User: The target is a Fur family transcriptional regulator from Catenulispora, possibly just one domain of it.

Target sequence: MPGYVTRQRQIIAECLTGHAEFITVQDLHHLMRSAGHRIGLSTVYRTLSALVAAGAADTFRDTSGVQHYRARTTGDHQHYLVCRDCGISEPVASDIVERWAEDTARRLGFAEVAHVVELSGVCRTCQKPDGLCL

Starting design, an 89-residue minibinder: RSRRKSRKNREKEALEIIYKVLEENKELFDAYYRVWDSLDPGLKKKFDEFLDKSSPNEIDYIMDFFDQFEHMDPEQQKEALKKLLKARQ

Computed backbone of the complex, before any changes:
């Protein structure tokens, strides 16, 4: 017998996947309300957390301690560089990071290794100062 | 073929995988909703209003607290949530 996917869980998944960028729970909730969905922020947060636990979403914590989420594409464990000023994210080439992590785990005799790599910075647009006098 | 068509296909495939994950992990998702399903509407509203005013860092703390809920019965979960809301106000 098939399990249930509630309409709320479906709507949250559709909004997350369609956004394509890392997003905070508050910003996703705002987008959903703007689209006419009346789903509470706690329900959004719970669904995002369950998606991460199930391996269907990626997450990272920025330097301010804020959690961001993105729907995982097929087969890829990806890392992102996120602008801490505007939230724009860029996927980073992860092949080298993944190989380094695997090689390191093998050399040290660890199995089932998980890693967290969080990158934040200031994007080119946000680097432009406004009105530097002097 | 078309770069636009390929991107739309990738988004469709990702969504189909997410739906499958939602279905295959029903017990995990139901555990995350157990407290929510047992709350009266007034408490649900107060909790969402509390979250709307919380900083992003505080939301992570609240979610760590909720990781303990899967081992509580619904009445224990209701009481723990009420205590959380009272303590954080």
């Amino acid at each position: 017998m098939p399990g249930y996917v509630t309409r709320q869980r479906q709507i949250i998944a559709e909004c997350l996947t369609g956004h394509a960028e890392f997003i905070t729970v508050q910003d996703l909730h705002h987008l959903m309300r703007s689209a006419g969905h009346r789903i509470g922020l706690s329900t959004v947060y719970r669904t995002l957390s369950a998606l991460v636990a199930a391996g269907a979403a990626d997450t990272f914590r920025d330097t301010s301690g804020v959690q961001h989420y993105r729907a995982r594409t097929t087969g890829d464990h990806q890392h992102y560089l996120v602008c801490r000023d505007c939230g724009i994210s860029e996927p980073v080439a992860s092949d080298i990071v993944e190989r380094w992590a695997e090689d390191t785990a093998r050399r040290l005799g660890f199995a089932e290794v998980a890693h967290v790599v969080e990158l934040s910075g200031v994007c080119r647009t946000c680097q432009k100062p406004d009105g530097l006098c002097l | 073929r078309s770069r636009r068509k390929s991107r739309k296909n990738r988004e469709k495939e990702a969504l189909e995988i997410i739906y499958k994950v939602l279905e295959e992990n029903k017990e995990l998702f139901d555990a995350y909703y157990r407290v929510w399903d047992s709350l009266d509407p007034g408490l649900k509203k107060k909790f969402d209003e509390f979250l709307d005013k919380s900083s992003p860092n505080e939301i992570d703390y609240i979610m760590d607290f909720f990781d303990q809920f899967e081992h509580m019965d619904p009445e224990q979960q209701k009481e723990a949530l009420k205590k959380l809301l009272k303590a954080r106000q």

How does this design sit on the target?

Expert: All structures and outcomes here are computed, not measured. The binder's first helix runs along the target, with L15 and Y19 near target E14, F29 and D30 at target R9, and Y32 over target R46, S49 and A50. Its second helix brings F47, D48 and L51 to target S42. Its third sets P56 against target V66, and I59, D60 and M63 around target Y45. This design is our reference until a variant betters it.

User: Consider the binder swap N25L. Does it raise, lower or preserve binding?

Expert: It lowers predicted binding. N25, in the first helix, only grazes target A54, and with leucine the binder cannot be placed reliably. A polar side chain may suit this edge of the interface better, though so faint a contact explains little.

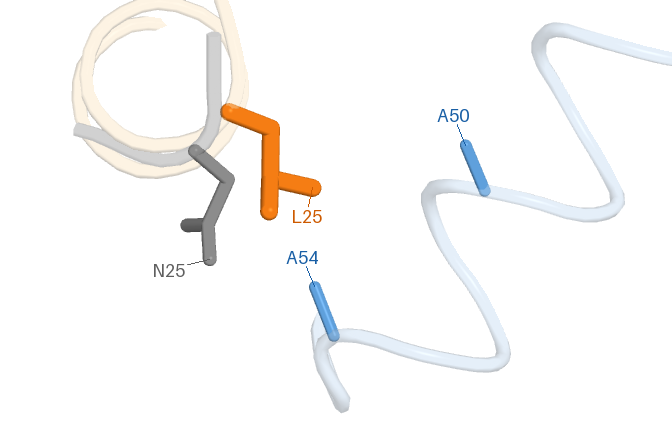
N25L beside target A50 and A54, with the old side chain gray, the new one orange and target residues blue. The close-ups each come from a single predicted structure, whose polar contacts are dashed; the discussion ignores those that don't recur across predictions.

User: Does the I17L variant show enhanced affinity over the reference?

Expert: No, predicted affinity is comparable. I17, in the first helix, brushes target T74, whereas leucine rests on target A56, and binder I18 picks up target L51. Trading one hydrophobic shape for another seems to shift contacts without benefit, so I17 stays.

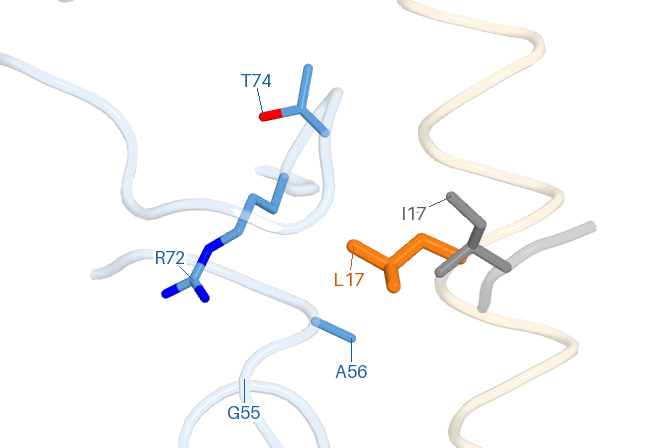
I17L with target G55, A56, R72 and T74.

User: What does L28F do to the strength of the complex?

Expert: Nothing notable in the prediction. L28, in the first helix, skims target A50, A53 and A54, and phenylalanine skims only A50 and A53. Binder I18 gains target L51 while binder Y33 loses target T43. The larger ring apparently fits but finds no extra grip, and L28 stays.

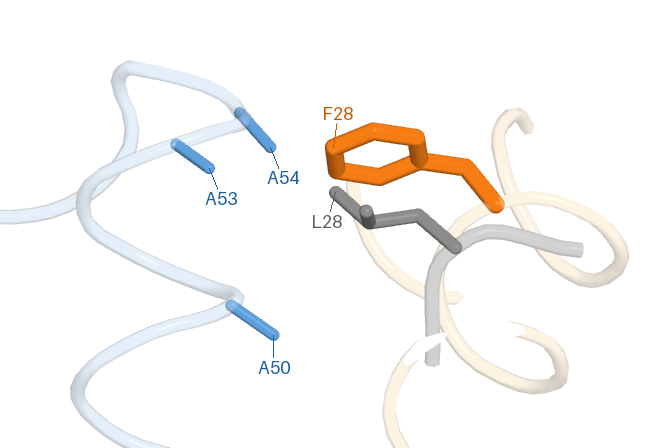
L28F with target A50, A53 and A54.

User: Say whether S54F hurts or helps binding.

Expert: It is predicted to hurt. S54 lies in the loop before the third helix, just within reach of target Q26, and the variant has no dependable placement. A bulky ring may disturb a turn suited to small, polar serine, but the contacts don't settle it.

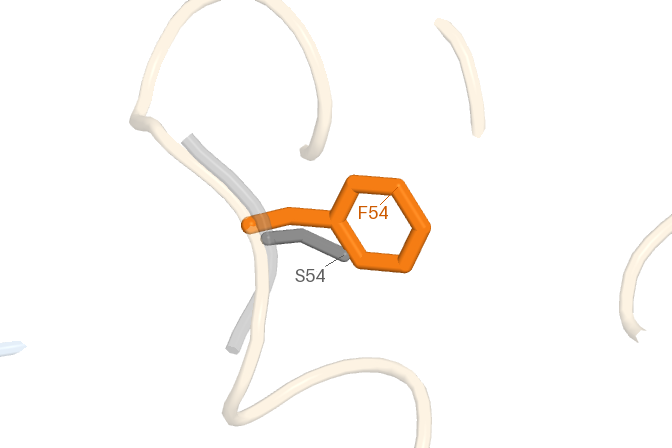
S54F, with the variant laid onto the earlier design's pose and no target residue close enough to draw.

User: Could Y32G give the binder a tighter hold?

Expert: No, the modelled hold is looser. Y32 lays its ring across target R46, S49 and A50, and with glycine the binding arrangement becomes uncertain. Glycine offers no side chain to cover that surface, and its flexibility may also unsettle the first helix.

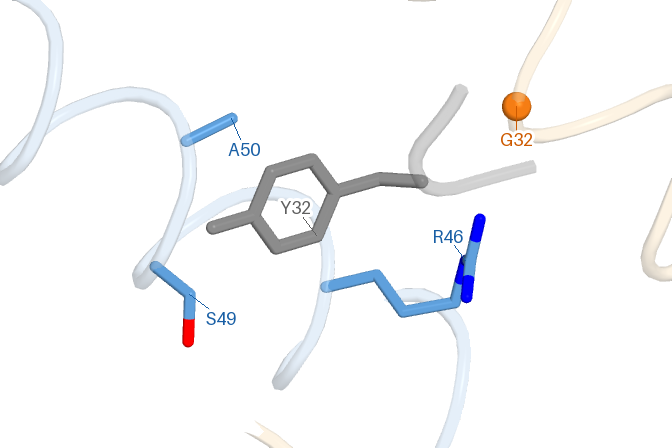
Y32G with target R46, S49 and A50.

User: Does Y61R cost us anything in binding?

Expert: No, it gains predicted binding and becomes the reference. Neither tyrosine nor arginine at this third-helix position keeps a steady contact with the target. Elsewhere, binder N25 settles against target A54 and binder L28 against target A53, while binder N57 loses its hydrogen bond to the backbone of target S64. The benefit looks indirect, and its cause is unclear.

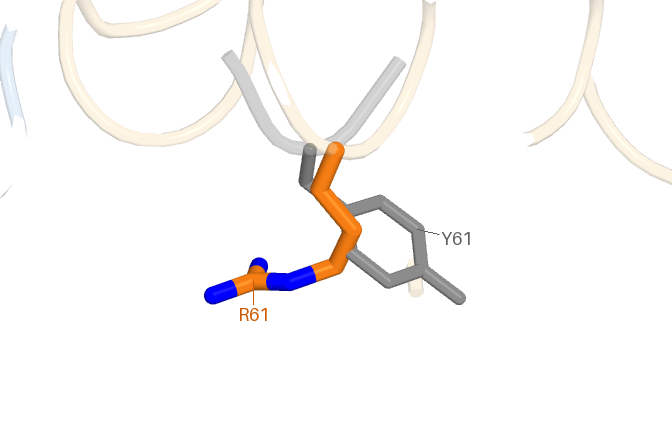
Y61R, with the old binder laid onto the new pose and no target residue close enough to draw.

User: Consider D60Q. Is binding raised, lowered or preserved?

Expert: Lowered, by prediction. D60, in the third helix, hydrogen-bonds to target Y45, forms a salt bridge with the target's R61 and touches target Q67. Glutamine lies against target R61, V66 and Q67, bonding to the backbone of Q67, but gives up the salt bridge and the Y45 bond. Binder I18 gains target A13 and binder N57 regains target S64, yet these apparently cannot replace a well-placed negative charge.

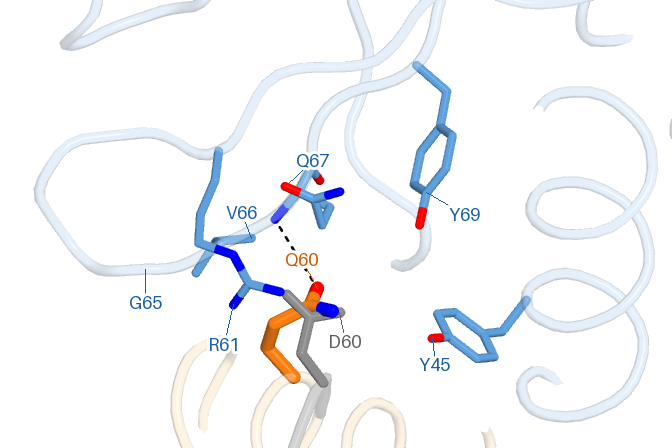
D60Q with target Y45, R61, G65, V66, Q67 and Y69.

User: Does the Y32N variant improve on the reference's affinity?

Expert: No, predicted affinity is greatly diminished. Y32 covers target S49 and A50 in this reference, and asparagine leaves the complex without a trustworthy arrangement. Like glycine, it lacks the broad ring and favors helices less, so either lost coverage or a weaker helix could be responsible.

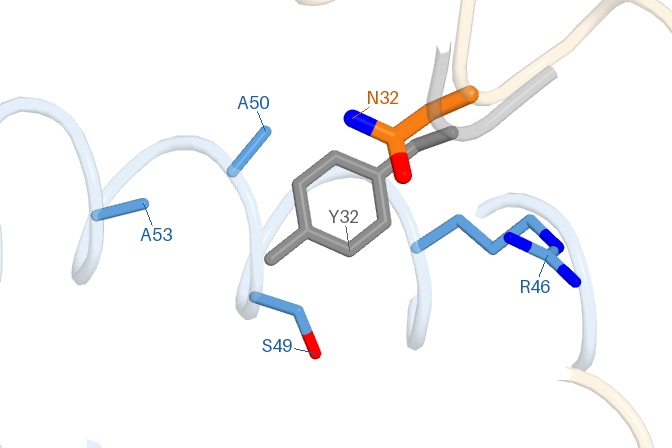
Y32N with target R46, S49, A50 and A53.

User: What does A14E do to the complex's strength?

Expert: Nothing notable is predicted. A14, in the first helix, touches target T73, and the longer glutamate reaches target T17 as well. Its charge finds no salt-bridge partner, which may be why the extra reach brings no gain. A14 stays.

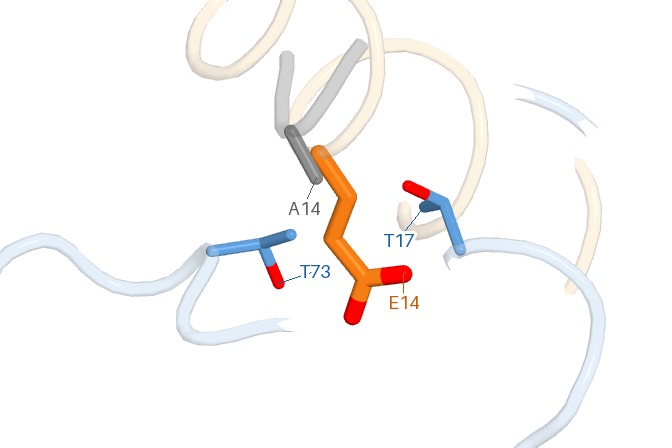
A14E with target T17 and T73.

User: Does M63F hurt or help?

Expert: It hurts predicted binding. M63, in the third helix, nestles among target S42, Y45 and R46, and the phenylalanine variant cannot be positioned with confidence. Methionine can bend to fit between these side chains, where a rigid ring probably crowds them.

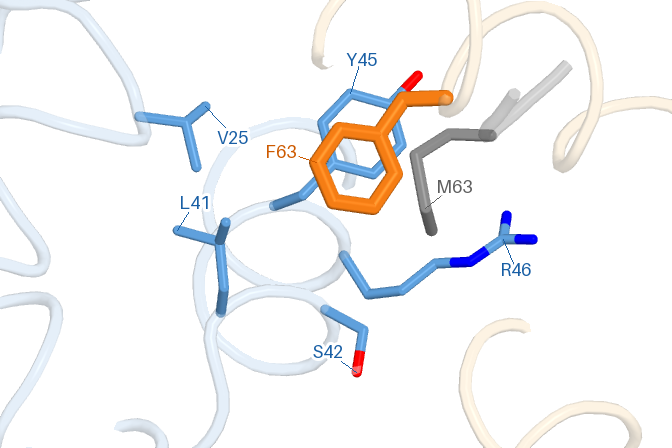
M63F with target V25, L41, S42, Y45 and R46.

User: Could P56S tighten the hold on the target?

Expert: No, the predicted hold is far looser. P56 sits at the start of the third helix against target Q26 and V66, and with serine no reliable binding arrangement emerges. Proline probably supplies both a nonpolar contact and a fixed backbone, neither of which serine reproduces.

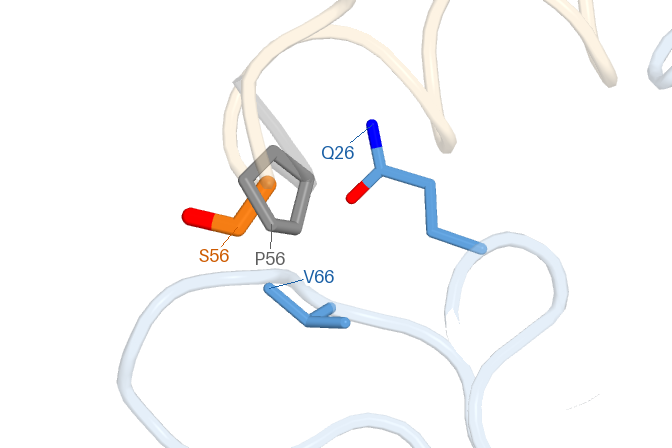
P56S with target Q26 and V66, the variant laid onto the earlier design's pose.

User: Does L28I cost us any binding?

Expert: Yes, predicted binding is lost. L28 now rests on target A53 and A54, while isoleucine keeps no steady contact. Leucine and the tolerated phenylalanine both branch farther from the backbone, so isoleucine's early branch may leave it poorly shaped to reach these alanines.

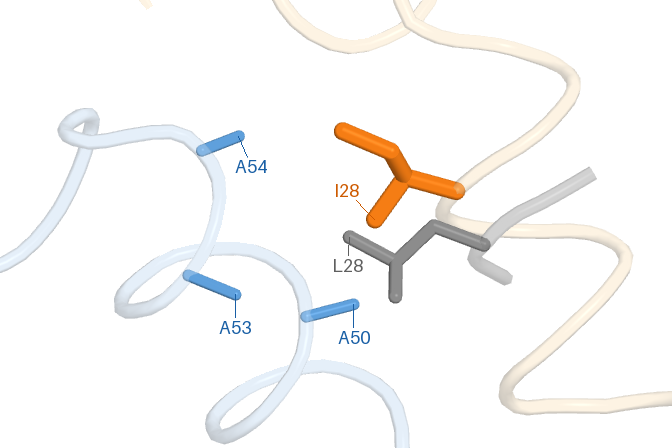
L28I with target A50, A53 and A54.

User: Consider F29I. Does it raise, lower or preserve binding?

Expert: It lowers computed binding. F29, in the first helix, fits against target R9, A50 and L51, and with isoleucine the binder's placement is in doubt. Hydrophobicity alone seems insufficient here, and the flat ring probably spans this patch better than a shorter, branched side chain.

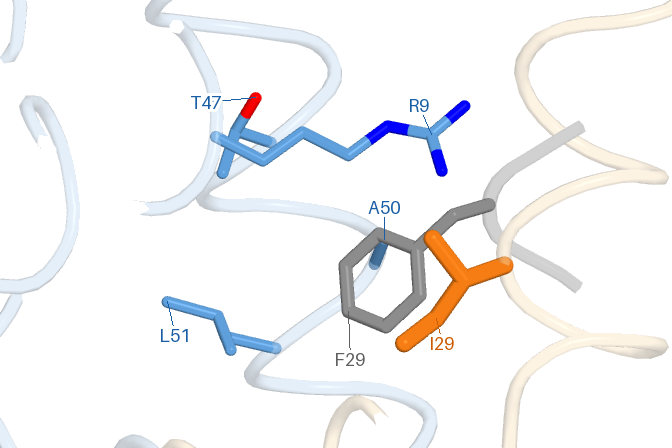
F29I with target R9, T47, A50 and L51.

User: Does the Y33D variant show enhanced affinity?

Expert: Yes, predicted affinity is greatly enhanced, and this becomes the reference, with Y61R retained. Y33, in the first helix, leans on target R9 and T43 and hydrogen-bonds to target T47. Aspartate instead forms salt bridges with target R9 and R46, and the backbone of binder F29 gains a hydrogen bond to target R9. Binder N25, W36 and F66 lose touch with target A54, S42 and R46 respectively, but a negative charge between the arginines appears to outweigh that.

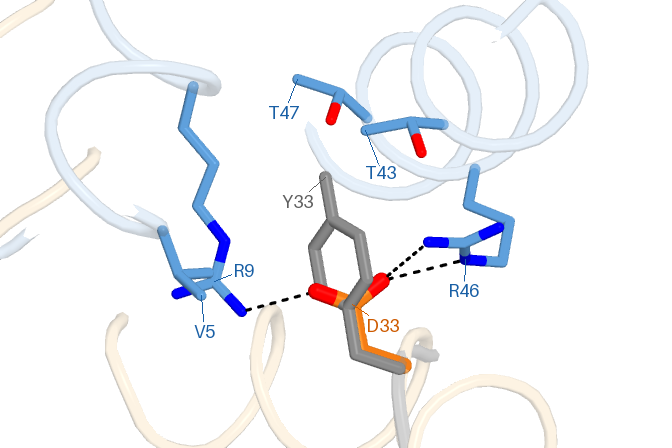
Y33D with target V5, R9, T43, R46 and T47.

User: What does R7Q do to the strength of the complex?

Expert: Nothing notable, as modelled. Neither side chain at this early first-helix position contacts the target steadily, although binder I18 gains target A13. The charge here seems to matter little, and R7 stays.

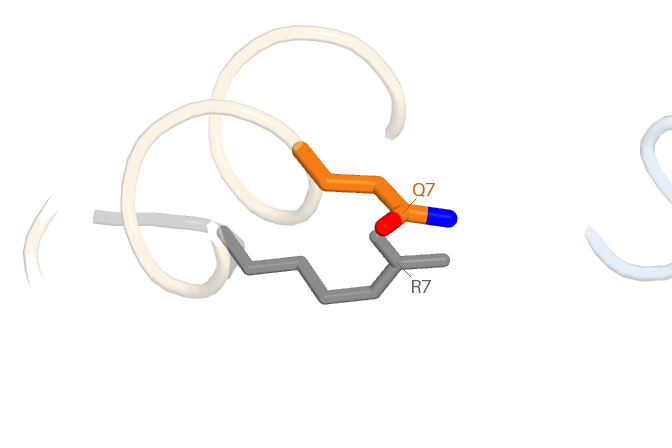
R7Q, with the old binder laid onto the new pose and no target residue close enough to draw.

User: Say whether D52E hurts or helps.

Expert: Neither, in the prediction. D52, in the second helix, only just reaches target H29 and L41. The longer glutamate lies against both and forms a salt bridge with the target's R33. The contacts don't explain why this brings no gain, though an exposed ion pair can be worth little. D52 stays.

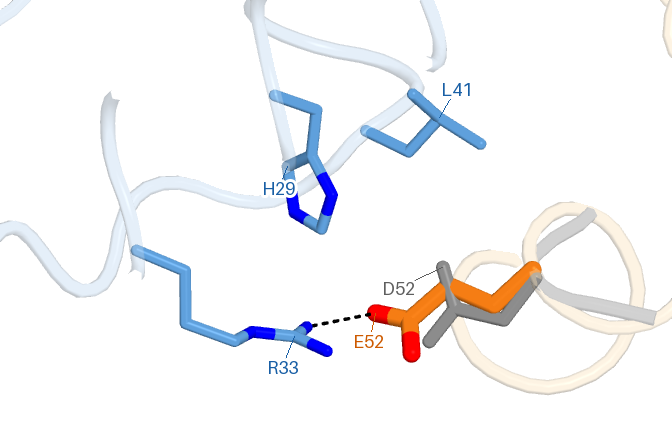
D52E with target H29, R33 and L41.

User: Could W36L give a tighter hold?

Expert: No, a far looser hold is predicted. W36, in the first helix, lies against target R46, while leucine merely brushes target S42 and T43. The rest of the helix shifts its contacts: binder L15 and I18 gain target A13, and I18 gains target L51, but binder Y19, V21 and L22 lose close contact with target E14, A56 and Q10 respectively. Tryptophan's broad ring suits an arginine and may help seat the whole helix.

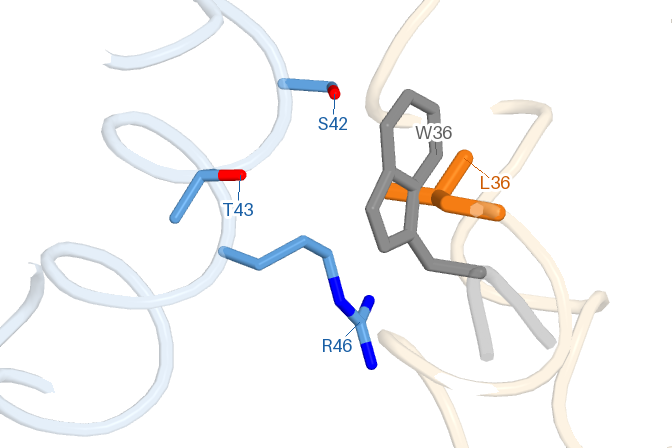
W36L with target S42, T43 and R46.

User: Which design comes out best?

Expert: The one carrying Y61R and Y33D. Its predicted binding is far better than the starting design's, and its interface is modelled with confidence.

Final sequence: RSRRKSRKNREKEALEIIYKVLEENKELFDAYDRVWDSLDPGLKKKFDEFLDKSSPNEIDRIMDFFDQFEHMDPEQQKEALKKLLKARQ

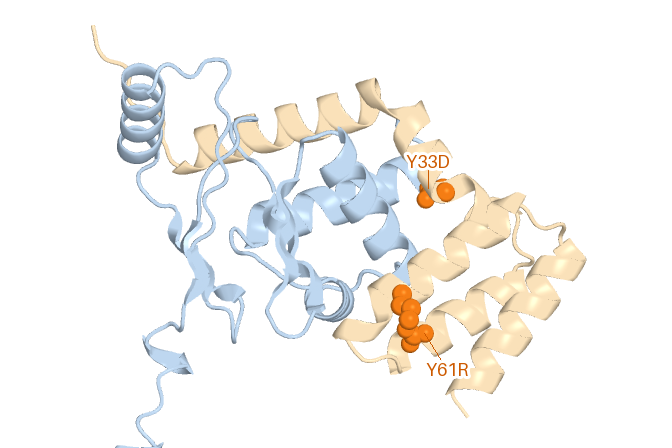
The whole final complex, with the target pale blue, the binder pale orange and the side chains that differ from the start as orange spheres.

User: What does this target want from a binder?

Expert: The predictions favor acidic side chains facing its arginines: binder D33 between target R9 and R46, and binder D60 at target R61 and Y45. Around these they favor aromatic rings, with binder F29 on target R9, A50 and L51, binder Y32 over target S49 and A50, and binder W36 against target R46. They also favor flexible M63 beside target Y45, rigid P56 at target Q26 and V66, and leucine at binder 28 by target A53 and A54. Arginine at binder 61 is preferred to tyrosine, seemingly indirectly. Binder D30 pairs with target R9 and binder D48 bonds to target S42, though no swap tests either.

The predictions argue against shrinking those aromatics, neutralizing D60, replacing P56 with serine, putting isoleucine at binder 28, or introducing leucine at 25 or phenylalanine at 54 or 63. The swaps at binder 7, 14, 17 and 52 change little, so an added contact, even a salt bridge, need not improve predicted binding.